# Shaping a helical minibinder against a Fis family regulator

The target is a bacterial Fis family transcriptional regulator, or possibly one domain of it: MSERHLPPHEVVRAWRQRQLPHPSPPALLDLFERGFQALWRRGRSALGEVTLVVILERVLQRVVQAHPHLSALAVTSEGLRFEGLHPVVAELDPERLEESLVVLVEEWLRVLGALTGEVLSAALREELLAVERPAVEGTRHPR

The starting design is an 81-residue minibinder: SRRRRRLERQLERRLERISRIGRRLDRELAELLRRGKNPKQRERAYERAFRLIESAQELFRRFGRELDEAERRAERRRRRQ

Modelled complex:
């Protein structure tokens, strides 16, 4: 059996292992928002933004059933907007927050990979793995 | 290195074909969604849009299989040399 297709779990795990182990909730949201934007840009170049909006709406609806706080996210023609999530993250368990965001990225990758017959999977991996925490990750601000 | 460049060009050509199909699909989806003037019509437009995306999946899967076959052929030739 050929290992030409990378499963979403493996991609997200590799990406997450390159980041700081315990980011503050704002840093966690920034990291995932930037990750989603990188995937959005690559997907848009192949499928177009209207197509991506339709798909992401369905993906988000499915993930929200298990992770209701993600209903605060908004799908727009410019990508996934995280503004609605910032006011509530302090009240969430950090591990639960991260798990929900990982699941969302995994499902997004799974659907995009399936739609393109895995042709874009390597490019999507490269885009995601290039996303790093910004230089401010070592700030003196409280988490 | 020449073999790697040839494979990269094959990948690029296939990605370009997928991009052309994807842009055509995107235009059709935009037209469908533009016609939804109230919440009920918009919901129906999204359902039709998603079904259209699903109908295009088989074509994208076929391109993916073609790419996989090309990679396997190149790998077999490399091992013989």
């Amino acid at each position: 059996m050929s290992e030409r297709h990378l499963p979403p779990h493996e991609v997200v795990r590799a990406w997450r292992q390159r980041q700081l182990p315990h980011p503050s909730p704002p840093a966690l949201l920034d990291l995932f928002e930037r990750g989603f934007q990188a995937l959005w840009r690559r997907g848009r170049s192949a499928l177009g933004e209207v197509t991506l909006v339709v798909i992401l709406e369905r993906v988000l609806q499915r993930v929200v059933q298990a992770h209701p706080h993600l209903s605060a996210l908004a799908v727009t023609s410019e990508g996934l907007r995280f503004e609605g999530l910032h006011p509530v993250v302090a009240e969430l368990d950090p591990e639960r927050l991260e798990e929900s965001l990982v699941v969302l990225v995994e499902e997004w990758l799974r659907v995009l990979g399936a739609l393109t017959g895995e042709v874009l999977s390597a490019a999507l991996r490269e885009e995601l793995l290039a996303v790093e925490r910004p230089a401010v990750e070592g700030t003196r601000h409280p988490r | 290195s020449r073999r790697r460049r040839r494979l990269e060009r094959q990948l690029e050509r296939r990605l370009e074909r997928i991009s052309r199909i994807g842009r055509r699909l995107d235009r059709e989806l935009a037209e469908l969604l533009r016609r939804g003037k109230n919440p009920k019509q918009r919901e129906r437009a999204y359902e039709r849009a998603f079904r259209l995306i699903e109908s295009a999946q088989e074509l994208f899967r076929r391109f993916g299989r073609e790419l996989d076959e090309a990679e396997r052929r190149a790998e077999r030739r490399r091992r013989r040399q």

The site is mostly helical. Target residues L47, V50, T51, V54, I55 and L115 form a largely nonpolar center that extends toward V119, with charged borders at E57 and R58 and at the loop residue R4. Binder helix 1 sets L15 and I18 against target V119, while its D26 hydrogen-bonds to target T51 and the backbone of V50 and T51. Helix 2 lays Y46, A49, F50, I53, Q57 and F60 across the center.

All structures and binding effects here are computed predictions, and experiments might show otherwise. Each mutant is made from, and compared with, the best design so far, called the parent.

## The center and its flanks

The Q57V mutant, set against the parent, is predicted to be an equivalent binder. Glutamine and valine both rest against target L115, suggesting that this contact does not need the amide. The change is not kept.

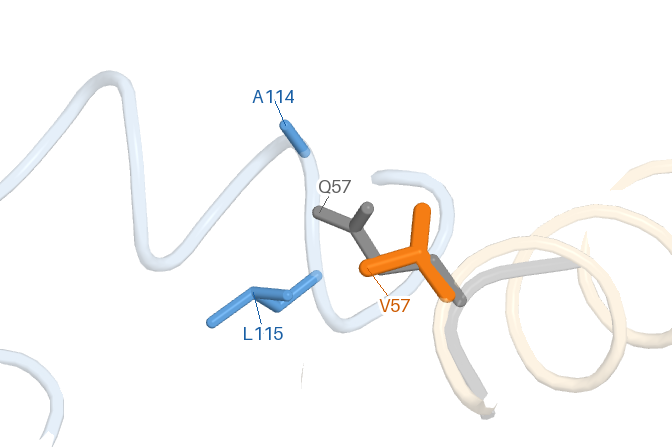
Q57V near target A114 and L115, with the old side chain gray, the new one orange and target residues blue. Here and below, any dashes link polar atoms that lie close in one sampled model; only those that persist from model to model count as bonds in the text.

Given S19R, the mutant is expected to match the parent in binding. Serine only grazes target S45 and A46, and arginine does no more despite its length and charge. Elsewhere, binder L67 leaves target V119. Serine stays.

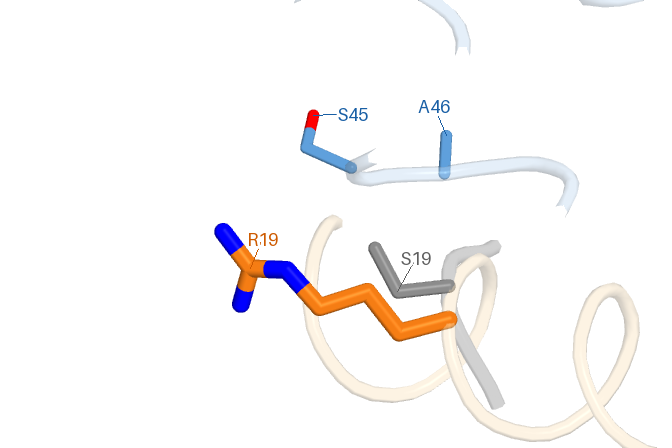
S19R beside target S45 and A46.

If I53L were made, binding would probably be unaffected. Leucine keeps isoleucine's contacts with target T51, V54 and I55 but gives up L115. This nonpolar patch seems to accept either shape, and the parent stands.

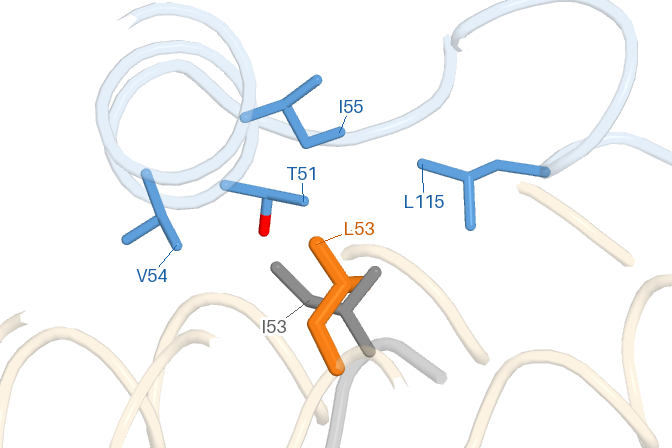
I53L with target T51, V54, I55 and L115.

The Y46K mutant is modelled as binding about as well as the parent. Tyrosine lies against target V54 and E57, whereas lysine forms a salt bridge with E57. The charge pair may offset the lost packing, which includes binder F60 on target L115 and binder L67 on target V119. The parent is unchanged.

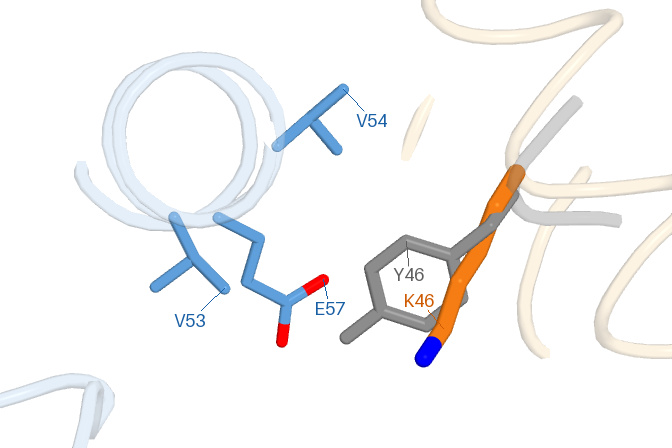
Y46K near target V53, V54 and E57.

Given F50W, the mutant is expected to surpass the parent in binding. Phenylalanine touches target V54 and R58, while tryptophan touches I55 and R58. The larger ring may cover this surface better, although binder E71 loses its salt bridge to target R4. F50W is carried forward.

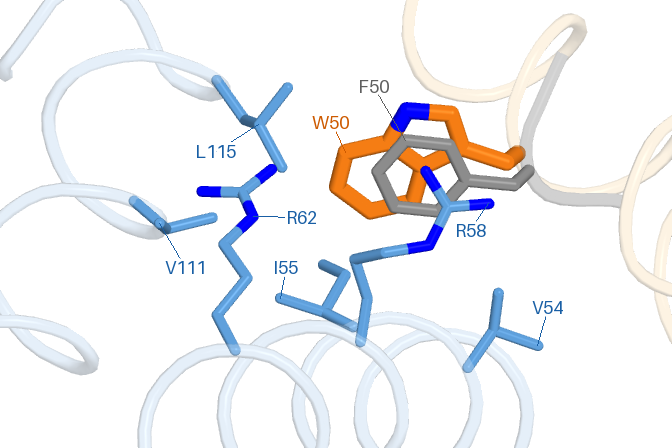
F50W among target V54, I55, R58, R62, V111 and L115.

If I53N+F60Y were made, binding would probably be severely compromised. In the parent, I53 meets target T51, V54 and L115, and F60 meets target L47, L115 and T116. The mutant cannot be placed reliably on the target. Polar groups in the nonpolar center are a plausible cause, but neither change can be blamed alone. Both are dropped.

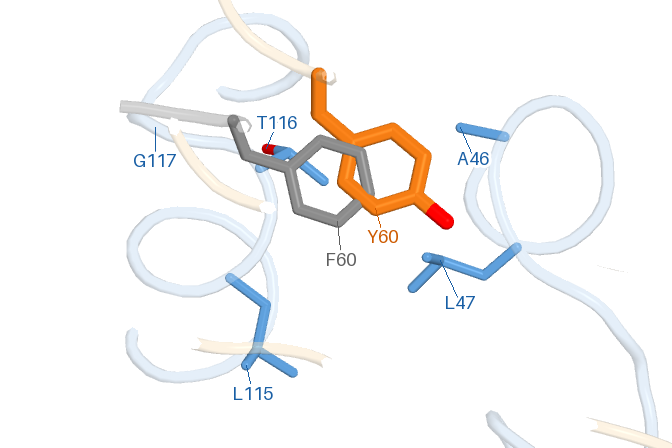
F60Y with target A46, L47, L115, T116 and G117.

The L25S+L67E mutant is predicted to be a weaker binder than the parent. Binder L25 only brushes target T51, and L67 leans on target R4. The mutant's position is too uncertain to assign new contacts, so a glutamate salt bridge to R4 cannot be assumed. Losing either leucine might cost packing or helix stability, and both are retained.

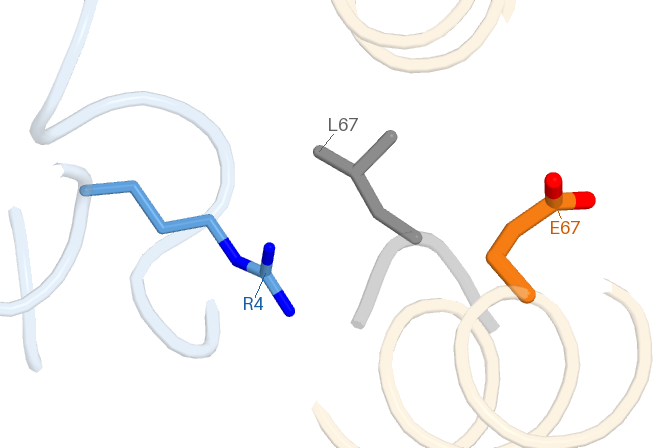
L67E beside target R4.

Given S19T+Y46K, the mutant is expected to bind better than the parent. Threonine, like serine, skims target S45 and A46, and lysine again trades packing on target V54 and E57 for a salt bridge to E57. Y46K alone is neutral in the starting design, so the gain could reflect threonine, the presence of W50 or the combination. Both changes join the parent.

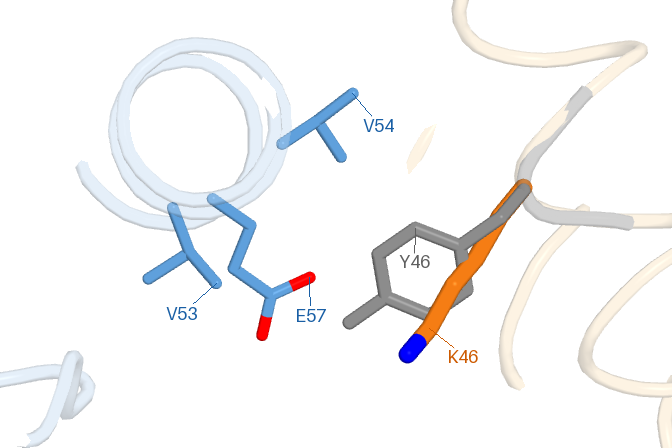
Y46K alongside target V53, V54 and E57.

## The nonpolar surface from V119 to V54

If I18V were made, binding would probably be greatly improved. Both side chains touch target V119, but with valine, binder L15 gains contact with target V119 and L120, and binder L67 with V119. Removing one carbon may let these neighbors settle closer. I18V is carried forward.

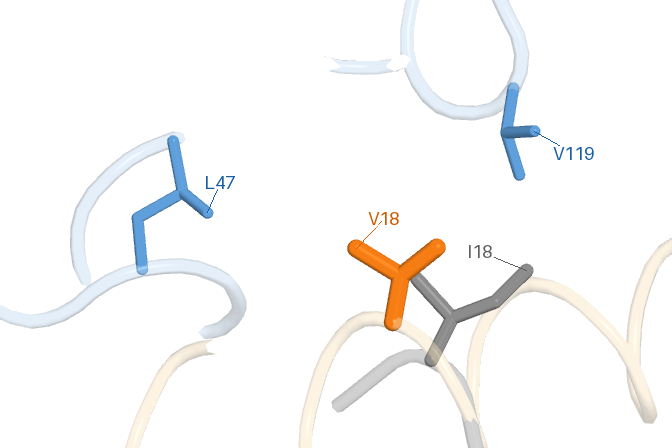
I18V near target L47 and V119.

The L29V+A49Y mutant is computed to be on a par with the parent. Binder position 29 shifts from target T51 to V50, and tyrosine adds target T51 to alanine's contact with V54. Gains and losses elsewhere may cancel: binder K46 and W50 reach target V54, for example, while binder I53 loses T51 and V54. Neither change is kept.

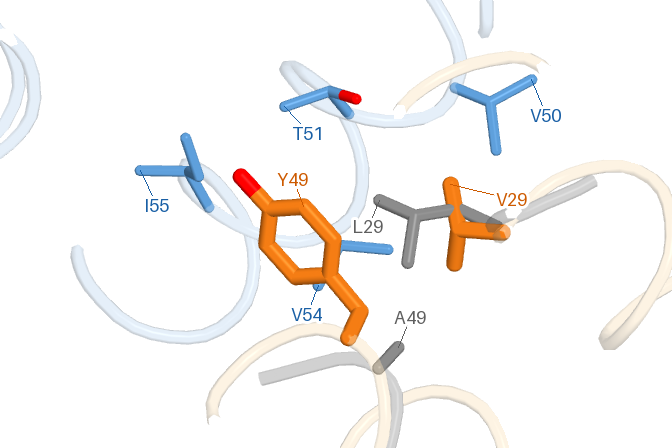
L29V+A49Y with target V50, T51, V54 and I55.

Given E47D+A49V, the mutant is expected to fall far short of the parent in binding. Binder position 47 keeps its salt bridge to target R58, and position 49 still touches target V54, so the contacts do not explain the loss. Both new residues favor helices less than those they replace, which may contribute. The pair is discarded.

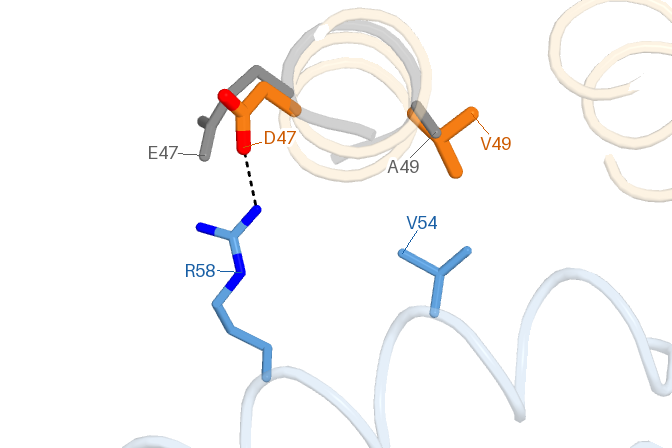
E47D+A49V beside target V54 and R58.

If F60M were made, binding would probably stay much the same. Methionine takes over phenylalanine's contacts with target L47 and T116, suggesting that nonpolar bulk matters more here than an aromatic ring. The parent keeps F60.

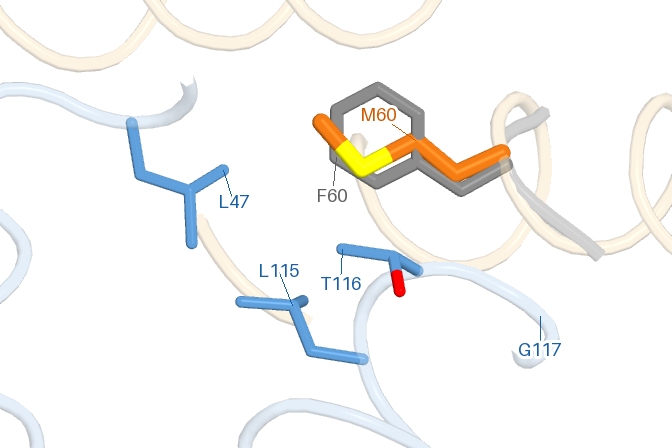
F60M with target L47, L115, T116 and G117.

## The face of binder helix 1

The L15K mutant is predicted to be a much weaker binder than the parent. Lysine still lies against target V119 and L120, as leucine does, but brings a positive charge close to target R42. Repulsion and the cost of holding a charge on a nonpolar patch are likely penalties. L15 stays.

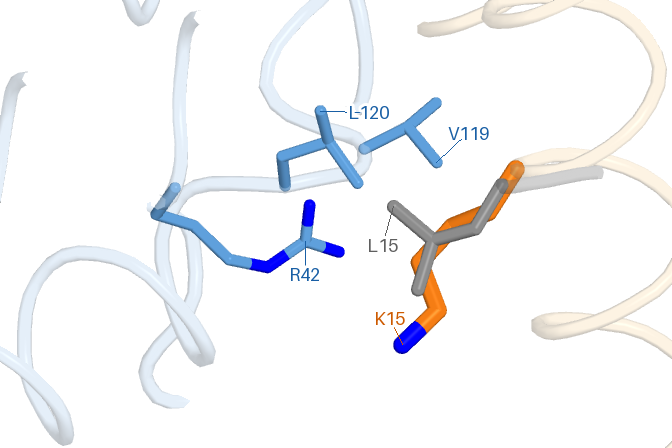
L15K near target R42, V119 and L120.

Given G22A, binding is expected to drop far below the parent's. Glycine makes only glancing contact with target A46, L47 and T51. Alanine presses on L47, while binder V18, T19 and E71 lose their respective contacts with target V119, A46 and S2. The added methyl group may wedge the surfaces apart, and glycine is retained.

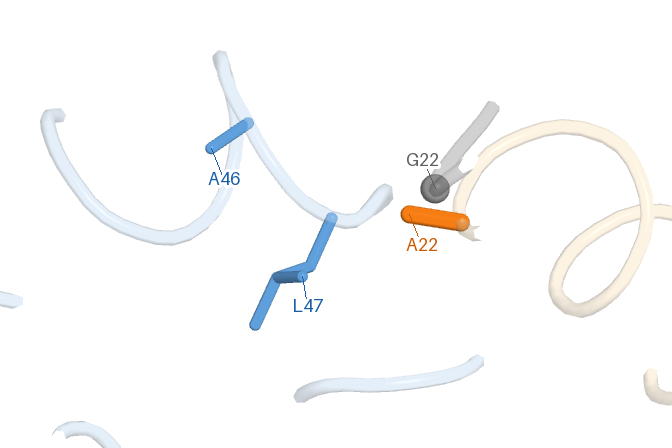
G22A beside target A46 and L47.

## The R4 loop and the stretch from A114 to L120

If L11M+E71G were made, binding would probably suffer badly. Binder L11 grazes target R4 and V119, and methionine grazes only V119. Glycine removes E71's hydrogen bond to target S2 and its salt bridge to R4, which is present again in this parent. Binder L15, W50 and L67 also lose some packing. Lost polar contacts and a looser helix are plausible causes, though neither change is tested alone. Both are dropped.

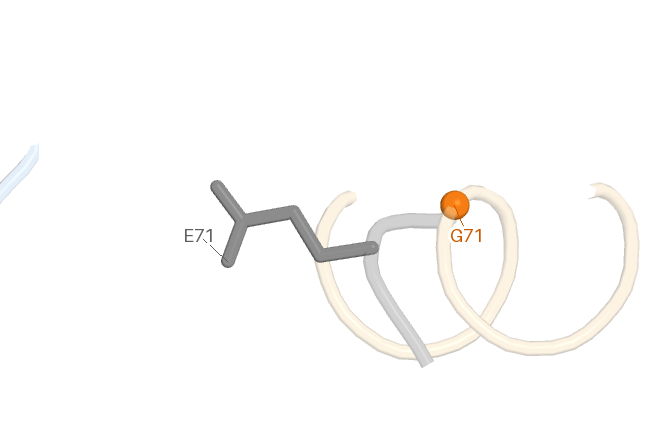
E71G, with the old binder laid onto the new pose and no target residue close enough to draw.

The L67Y mutant is modelled as a far weaker binder than the parent. Leucine spans target R4 and V119, whereas tyrosine touches only R4. Binder L15, W50 and E71 also lose target L120, L115 and S2, respectively, suggesting that the bulky ring disturbs the wider fit. L67 stays.

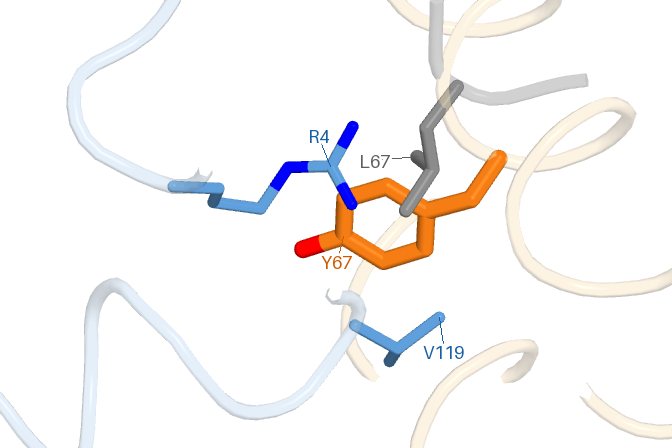
L67Y with target R4 and V119.

Given F60N, the mutant is expected to fall short of the parent in binding. Asparagine keeps contact with target T116 and hydrogen-bonds to the backbone of L115, but leaves L47. Since methionine preserves the L47 contact and is tolerated, the new bond seems a poor exchange for nonpolar packing. The change is not kept.

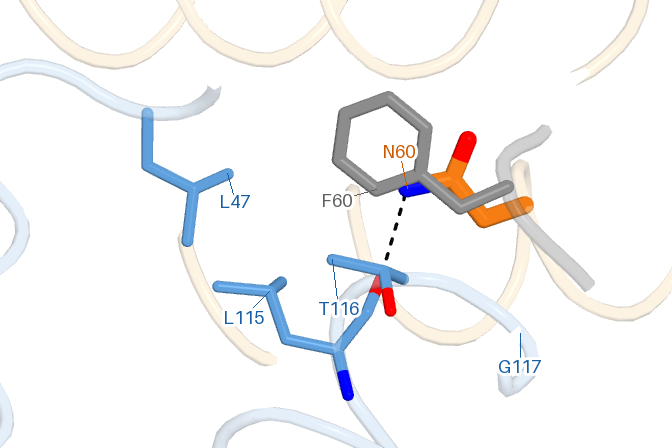
F60N near target L47, L115, T116 and G117.

If L15S were made, binding would probably be sharply reduced. Serine gives up leucine's packing on target V119 and L120 and finds no lasting contact of its own. Together with L15K, this suggests that the position needs both size and nonpolar character. The parent again keeps L15.

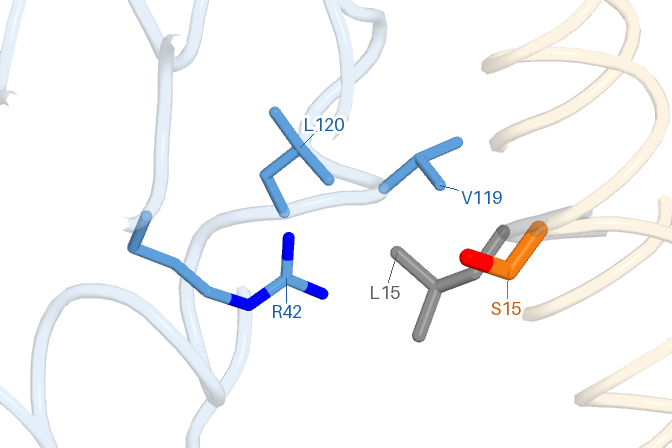
L15S with target R42, V119 and L120.

The R14A+Q57A mutant is predicted to be a stronger binder than the parent. Binder position 14 only brushes target V119 with either side chain. A57 stays against target L115 but lacks the hydrogen bond that Q57 makes in this parent to the backbone of target A114. Binder R61 takes over that bond and touches target G117, while binder I53 gains target I55. Alanine at 57 may make room for R61, but the two changes cannot be credited separately. Both are kept.

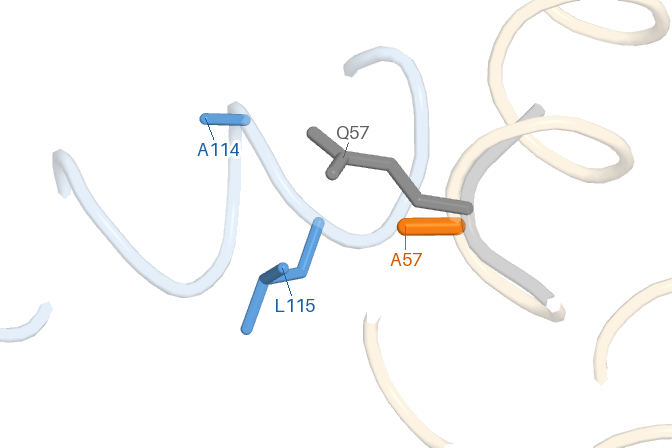
Q57A beside target A114 and L115.

## The whole interface

The best design carries R14A+I18V+S19T+Y46K+F50W+Q57A and is predicted to bind far better than the start, with a confidently modelled interface.

Its sequence is: SRRRRRLERQLERALERVTRIGRRLDRELAELLRRGKNPKQRERAKERAWRLIESAAELFRRFGRELDEAERRAERRRRRQ

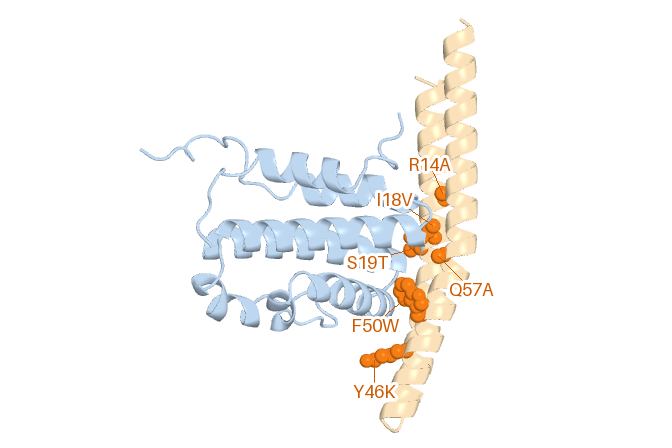
The final complex, with the target pale blue, the binder pale orange and side chains that differ from the start shown as orange spheres.

The predictions favor a closely fitted nonpolar face. On binder helix 1, that means leucine at 15 for target V119 and L120, valine rather than isoleucine at 18, and glycine at 22 beside target L47. On helix 2, they favor tryptophan at 50, isoleucine or leucine at 53, phenylalanine or methionine at 60, and leucine at 67. Alanine suffices at 57.

Polar contacts surround this face. Binder D26 bonds to target V50 and T51, E47 pairs with target R58, R61 reaches the backbone of target A114, and D68 and E71 engage the target's R4 loop. None of these binder residues is changed alone, so their individual worth is uncertain.

The predictions argue against a positive charge or a small polar residue at 15, added bulk at 22, asparagine at 60 and tyrosine at 67. They also disfavor the pairs I53N+F60Y, L25S+L67E, E47D+A49V and L11M+E71G, which suggests caution about making the nonpolar face more polar or weakening the helices that carry it.